Substitutions in a nanobody designed against Sb8

The target is Sb8, from Morganellaceae, possibly a single domain of it: MIPLPTIKDHCRIDSPHDDDLLRQYENAALQYALNYTDRKTLHVPEAGVIPPESQALILDEAVIQAILLLIGHWYENRTAVVVGQSVATLPFAVKALLQPYKRYCL

The starting nanobody, numbered sequentially like the target rather than by an antibody scheme: QVQLQESGGGLVQAGGSLRLSCAASGSMKHTIMTGWYRQAPGKEREFVAGIVMWRSPNYADSVKGRFTISRDNAKNTVYLQMNSLKPEDTAVYYCAVASQLAYQYAYSVQGYQIYWGQGTQVTVSS

Here is the predicted structure of the unmutated complex.
Amino acid sequence: MIPLPTIKDHCRIDSPHDDDLLRQYENAALQYALNYTDRKTLHVPEAGVIPPESQALILDEAVIQAILLLIGHWYENRTAVVVGQSVATLPFAVKALLQPYKRYCL
Amino acid sequence: QVQLQESGGGLVQAGGSLRLSCAASGSMKHTIMTGWYRQAPGKEREFVAGIVMWRSPNYADSVKGRFTISRDNAKNTVYLQMNSLKPEDTAVYYCAVASQLAYQYAYSVQGYQIYWGQGTQVTVSS
Repeated sequence: MIPLPTIKDHCRIDSPHDDDLLRQYENAALQYALNYTDRKTLHVPEAGVIPPESQALILDEAVIQAILLLIGHWYENRTAVVVGQSVATLPFAVKALLQPYKRYCL
Repeated sequence: QVQLQESGGGLVQAGGSLRLSCAASGSMKHTIMTGWYRQAPGKEREFVAGIVMWRSPNYADSVKGRFTISRDNAKNTVYLQMNSLKPEDTAVYYCAVASQLAYQYAYSVQGYQIYWGQGTQVTVSS
């Protein structure tokens, strides 16, 4: 979905050691975005193809950025608790990027 | 809201080259895709080239290998490099951006909006 080099540049990783882990984090970030926005499906756009009229979350530049922030956050905190620091909550920007697409119960 | 301004059109001889530019202003964070379309007299508007985020560009078969789309994110500008131009390429070229609508603007129908530039004329003489 997102090119692996893009994910690795975001996380400042230069080896293939964690490639599978990064893909697992990507899948988790997708599920977070769907759950937060109360959407059942993701639409991956295709250039020159009109997206369907649906309630799917469309993978746009804001959603991509939210996913990258989530991956980076989980990657940084994949080990034991950092000595002398509390584990930070999710990056504030993740919710700000996703909030415009959030459905509200009617 | 996205505002688009095209430039770079003109008259060129067959076999020549032109580079079209499309400067975008406004918020681009909701962008689904960017691209170029063209419309010749008496024909429907047709897809020429497009970019979806980090994916490889896509091209219409009639321009593949001759045209190259690129994007400069720092300038919010999309380019269409047109090489080996043919008289059949004569058309008005339009820049387009598809943007995902916020839920409050798509209350009853989830959707997107396509924004179009004003168009730039490309004329290829034989």

All structures and binding outcomes here are computed, and none comes from an experiment.

Does Thr31Ile, in the nanobody's CDR1, improve recognition of the target? No, predicted recognition is about the same, so the starting design remains the template for further substitutions. Threonine packs against the target's Glu61 and shares a backbone hydrogen bond with it, whereas isoleucine only grazes Asp60 and Glu61. New CDR3 contacts with the target's Pro100, Tyr104 and Leu106 may compensate.

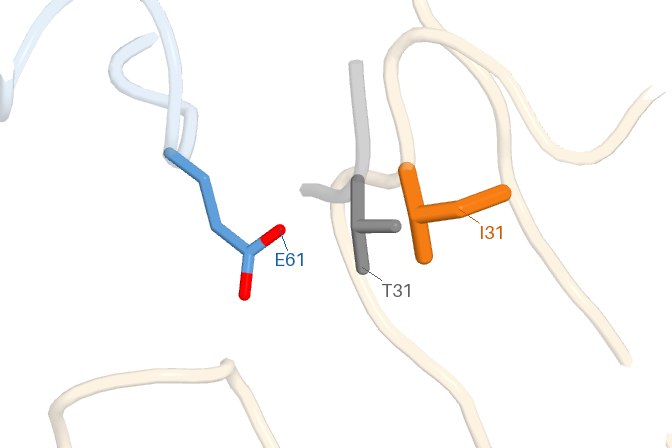
Thr31Ile beside the target's Glu61, with the old side chain in gray, the new one in orange and target residues in blue. The close-ups each come from a single predicted structure, whose polar contacts are dashed; the text counts only contacts that most of the models share.

True or false: Ile32Leu, also in CDR1, makes the nanobody a weaker binder. True, it is predicted to be weaker, and the template stands. Isoleucine rests on the target's Pro45 and Ile58. Leucine keeps Ile58 but trades Pro45 for Asp60, and the binder's Thr31, Met33 and Trp54 each lose some packing. Both side chains are hydrophobic, so the position of the branch probably matters.

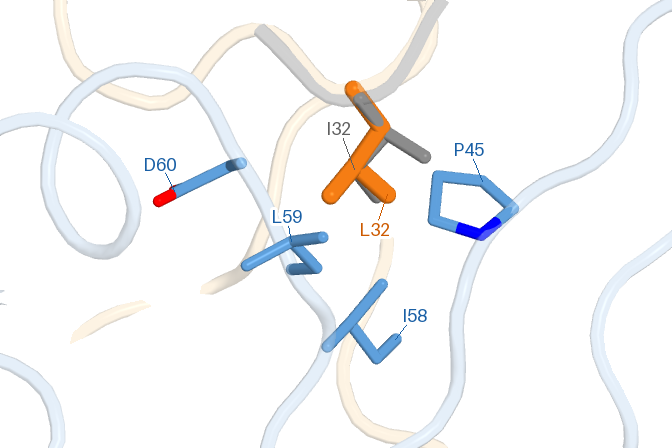
Ile32Leu with the target's Pro45, Ile58, Leu59 and Asp60.

How does Ile51Lys, in CDR2, affect the bound state? The modelled bound state is stabilised, and this variant becomes the template. Both side chains merely brush the target's Ala47. The binder's Asn58 now packs against that alanine, but the contacts offer little else to explain the gain.

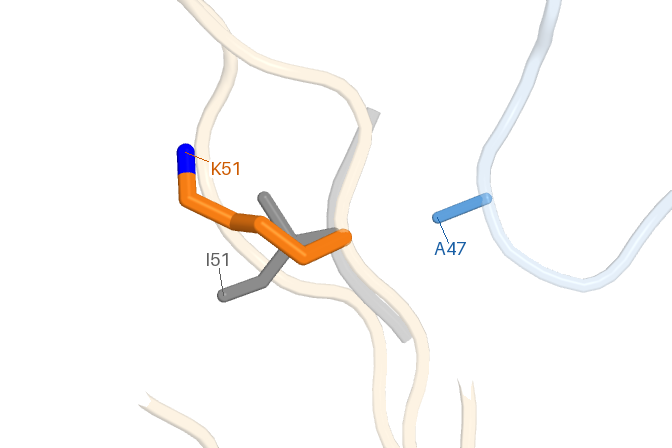
Ile51Lys near the target's Ala47.

Would a variant with Lys51Ile and, in CDR3, Tyr103Ile bind better or worse than the template? Far worse, by prediction, so neither is kept. The first substitution undoes the previous gain. The second preserves a backbone hydrogen bond to the target's Pro100 but loses the tyrosine's packing on Tyr101, Lys102 and Arg103. Both may contribute.

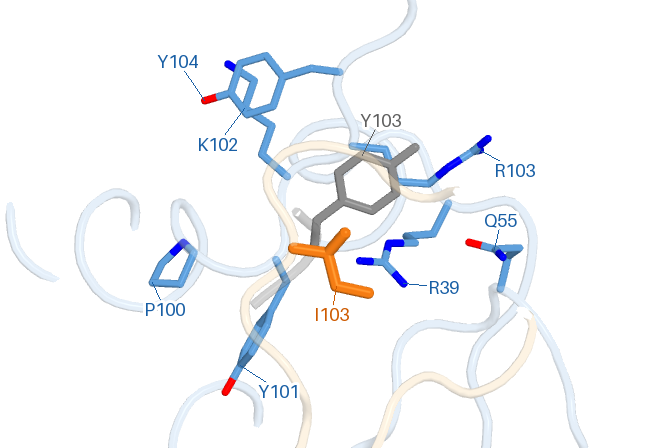
Tyr103Ile with the target's Arg39, Gln55 and Pro100 through Tyr104.

Is Lys29Ser in CDR1, together with Tyr103Ser, a gain or a loss for binding? Seemingly neither: the prediction is a wash, and the template stays. Binder residue 29 keeps its backbone hydrogen bond to the target's Ala62, which needs no particular side chain. Ser103 gives up aromatic packing but adds hydrogen bonds to the target's Arg39 and the backbone of Tyr101 and Lys102, perhaps an even trade.

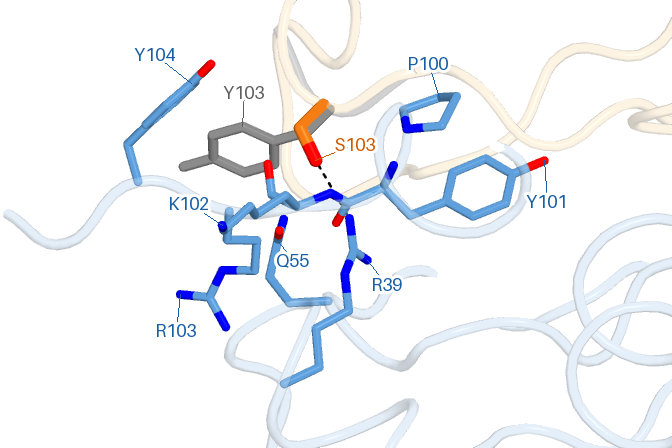
Tyr103Ser with the target's Arg39, Gln55 and Pro100 through Tyr104.

Does pairing His30Arg in CDR1 with Tyr112Arg in CDR3 improve recognition? Yes, predicted recognition improves, and both enter the template. Arg30 retains the histidine's hydrogen bond to the target's Tyr101 and lays its long side chain against Pro100 and Tyr101. Arg112 keeps the tyrosine's packing on the target's Ile50 and its hydrogen bond to the Pro51 backbone, but loses packing on Pro51 and Ile58. Neither substitution can be credited alone.

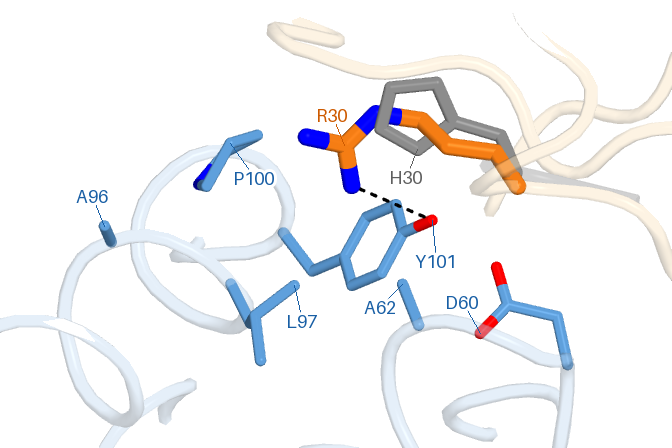
His30Arg with the target's Asp60, Ala62, Ala96, Leu97, Pro100 and Tyr101.

True or false: Gln100Lys, in CDR3, weakens binding. True, predicted binding is far weaker, and the substitution is dropped. Glutamine packs on the target's Ile58, Asp60 and Tyr101, with hydrogen bonds to Asp60 and the Ile58 backbone. Lysine might seem a natural partner for aspartate, but the variant cannot be placed reliably on the target. A long, charged side chain may fit poorly in this partly hydrophobic spot.

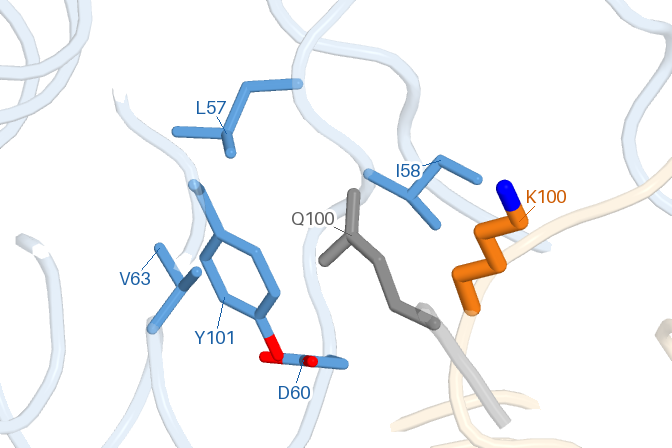
Gln100Lys, laid onto the earlier design's pose, with the target's Leu57, Ile58, Asp60, Val63 and Tyr101.

What do Gly50Thr in CDR2 and Tyr105Asn in CDR3 together do to the bound state? It is predicted to be greatly destabilised, so the template is retained. Gly50 lightly touches the target's Ala47, and Tyr105 rests on the target's Tyr104. The variant has no dependable binding position. Crowding by threonine or the loss of the aromatic ring could be responsible.

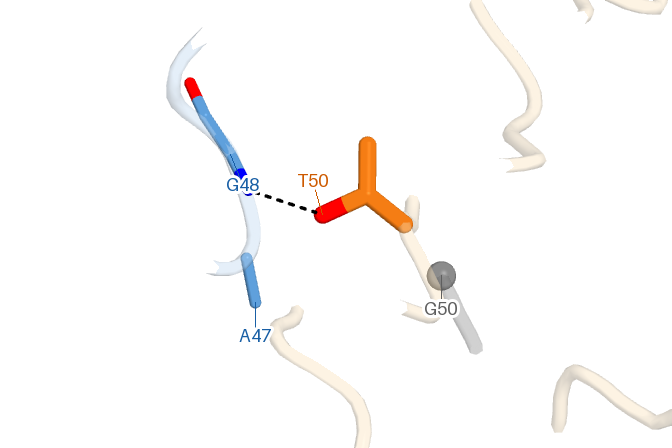
Gly50Thr near the target's Ala47 and Gly48.

Would the Trp54Tyr variant, altered in CDR2, bind better or worse than the template? Better, in the prediction, and it takes over as the template. Tryptophan lies against the target's Pro3, Pro45, Leu59, Asp60 and Ile64. Tyrosine keeps Pro3 and Ile64, adds Thr6 and leaves the rest. The smaller ring may sit more comfortably, even though it touches less of the target.

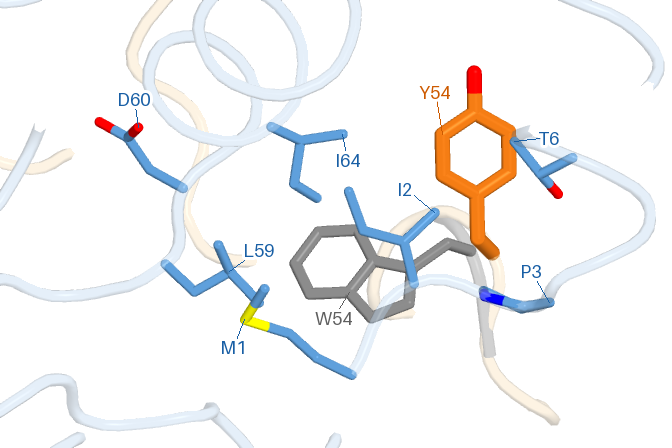
Trp54Tyr with the target's Met1, Ile2, Pro3, Thr6, Leu59, Asp60 and Ile64.

Is Val52Phe, in the same loop, a gain or a loss? It appears to be a large loss in predicted binding and is not kept. Valine fits against the target's Pro45 and Ala47. Phenylalanine keeps Pro45 but reaches Leu59 instead of Ala47, while the binder's Gln100 loses its packing on the target's Asp60. The ring is probably too bulky here.

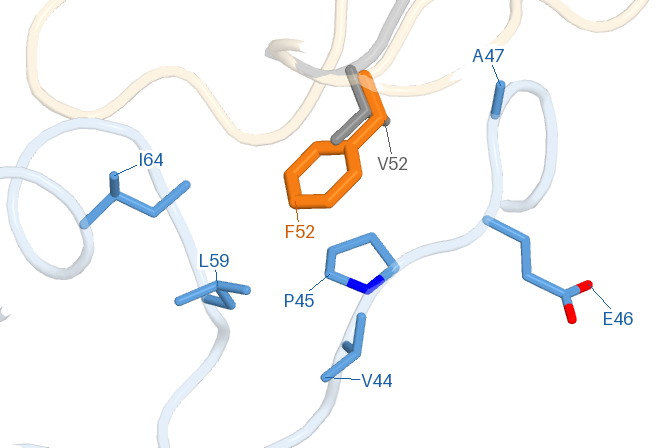
Val52Phe with the target's Val44 through Ala47, Leu59 and Ile64.

Does Arg55Gly in CDR2, combined with Tyr103Ser, improve recognition? No, predicted recognition worsens, and the template is unchanged. Arginine only skims the target's Met1, Val44 and Pro45, and glycine makes no lasting contact. Ser103 again swaps packing for hydrogen bonds. Its earlier neutral pairing casts suspicion on glycine, which could loosen the loop, but this trial does not separate the two.

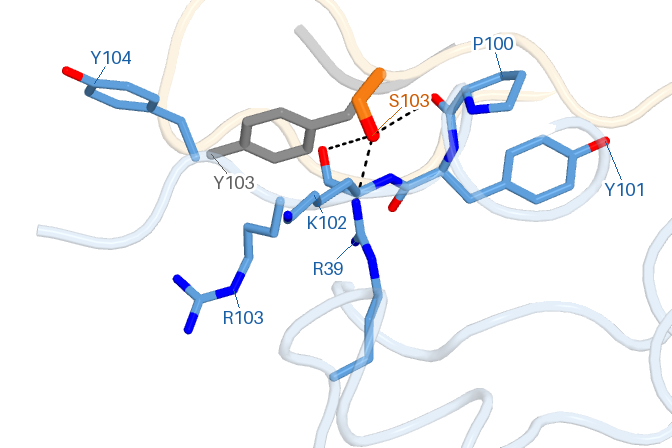
Tyr103Ser with the target's Arg39 and Pro100 through Tyr104.

True or false: Asn58Gln in CDR2, with Tyr103Asp, weakens binding. True, the variant is computed to be weaker, and both are discarded. The longer glutamine still packs on the target's Ala47 but loses the hydrogen bond to its backbone. Asp103 keeps only the backbone bond to the target's Pro100, forming no salt bridge despite the basic residues nearby. Either loss could matter.

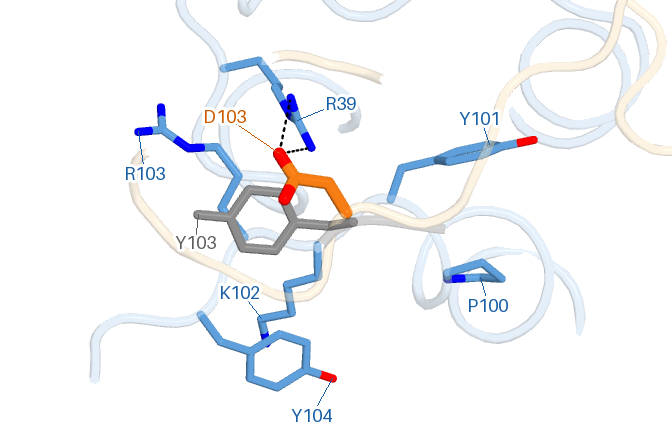
Tyr103Asp with the target's Arg39 and Pro100 through Tyr104.

How would you characterise the impact of Arg112Phe on the bound state? The modelled bound state is essentially unaltered, and arginine stays. Phenylalanine gives up the hydrogen bond to the target's Pro51 backbone and packs on Ile50, Pro51 and Ile58, while some other CDR3 contacts disappear. Hydrophobic packing apparently can stand in for the polar link.

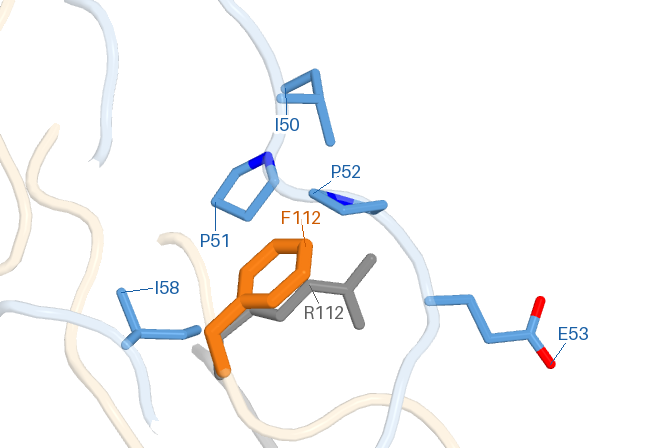
Arg112Phe with the target's Ile50 through Glu53 and Ile58.

Would the Gln100Val variant bind better or worse than the template? Neither; it is expected to bind about the same, and glutamine stays. Valine cannot make the glutamine's hydrogen bonds but still packs on the target's Ile58, Asp60 and Tyr101. Taken with the lysine trial, this suggests that an uncharged side chain that fits matters more than those bonds.

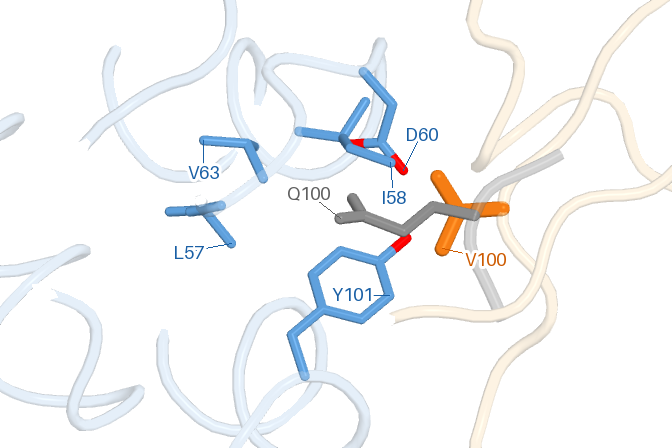
Gln100Val with the target's Leu57, Ile58, Asp60, Val63 and Tyr101.

Is Tyr105Ile a gain or a loss? The prediction shows neither, so the template keeps tyrosine. In this template the ring rests on the target's Leu106, whereas isoleucine rests on Tyr104. Either hydrophobic contact seems adequate, so the loss of aromaticity alone is unlikely to explain the earlier result with asparagine.

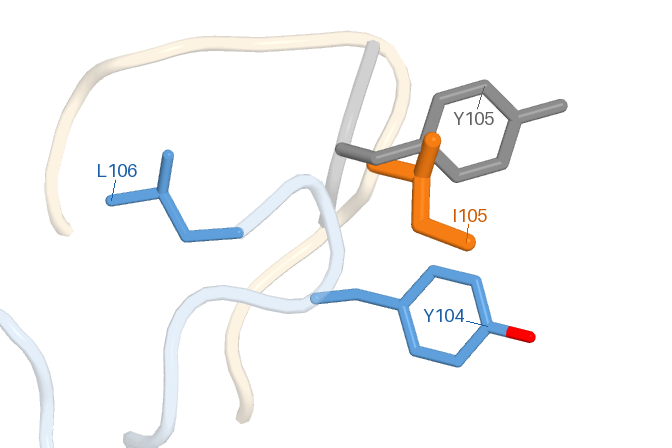
Tyr105Ile with the target's Tyr104 and Leu106.

Does Arg112Asn improve recognition? No, predicted recognition worsens sharply, and arginine is retained. Arginine hydrogen-bonds to the target's Pro51 backbone, while the asparagine variant yields no trustworthy arrangement of the complex. Tyrosine, arginine and phenylalanine are all large, so asparagine may be too short to reach the backbone and too polar to pack well.

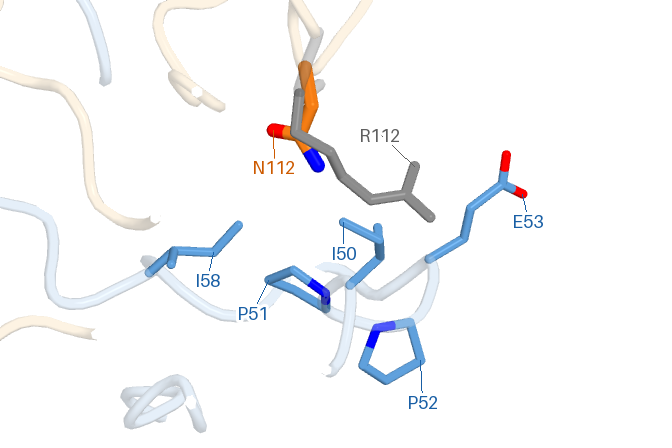
Arg112Asn, laid onto the earlier design's pose, with the target's Ile50 through Glu53 and Ile58.

True or false: Arg30Ser with Tyr103Leu weakens binding. True, predicted binding is weaker, and neither is adopted. Ser30 loses the arginine's packing on the target's Pro100 and Tyr101, only grazing Asp60 and Tyr101. Leu103 keeps the backbone bond to the target's Pro100 and packing on Arg103, but leaves Tyr101 and Lys102. Both reduce coverage of the same patch, which plausibly explains the loss.

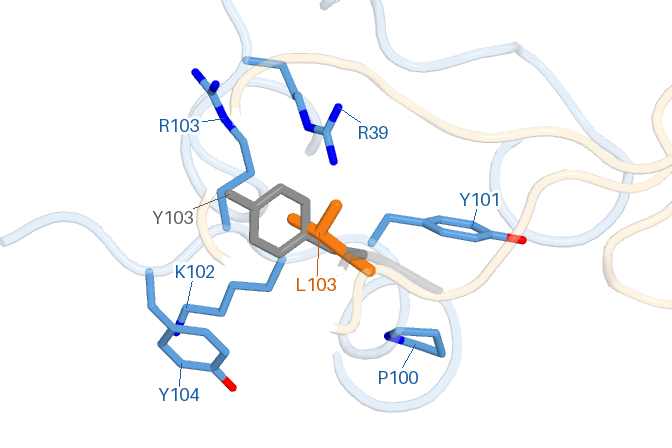
Tyr103Leu with the target's Arg39 and Pro100 through Tyr104.

The best design overall is the template carrying His30Arg, Ile51Lys, Trp54Tyr and Tyr112Arg. It is predicted to bind far better than the starting nanobody, with a confidently modelled interface.

Its sequence is: QVQLQESGGGLVQAGGSLRLSCAASGSMKRTIMTGWYRQAPGKEREFVAGKVMYRSPNYADSVKGRFTISRDNAKNTVYLQMNSLKPEDTAVYYCAVASQLAYQYAYSVQGRQIYWGQGTQVTVSS

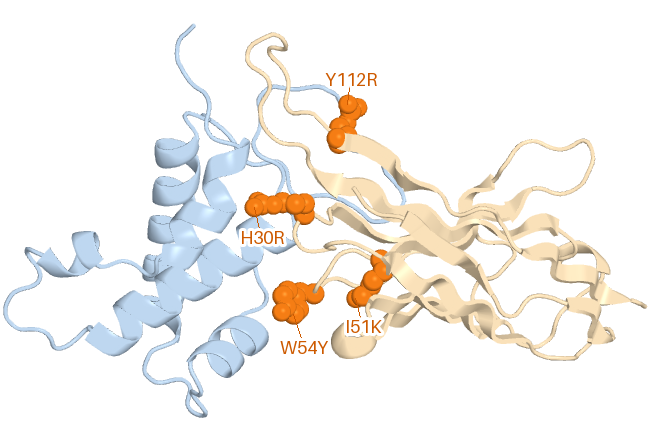
The whole final complex, with the target in pale blue, the binder in pale orange and the side chains that differ from the start as orange spheres.

Against Sb8, the predictions favor compact hydrophobic side chains around the target's Pro45, Ala47 and Ile58, namely the binder's Ile32 and Val52. They favor tyrosine at binder position 54, against the target's Pro3, Thr6 and Ile64, and lysine at 51, for unclear reasons. The target's Glu61 is held by the binder's Thr31, Met53 and a salt bridge from framework Arg71, of which only Thr31 is varied here.

On the target's stretch from Pro100 to Arg103, the models favor broad coverage by the binder's Arg30 and Tyr103, though the evidence comes from paired substitutions and serine at 103 is tolerated in one pairing. Binder position 100 suits uncharged glutamine or valine, 105 accepts tyrosine or isoleucine, and 112 wants a large side chain that reaches the target's Ile50 or Pro51.

The predictions argue against leucine at binder position 32, phenylalanine at 52, lysine at 100 and asparagine at 112. Less certainly, they disfavor enlarging the binder's Gly50 or Asn58, or putting glycine at 55 or asparagine at 105.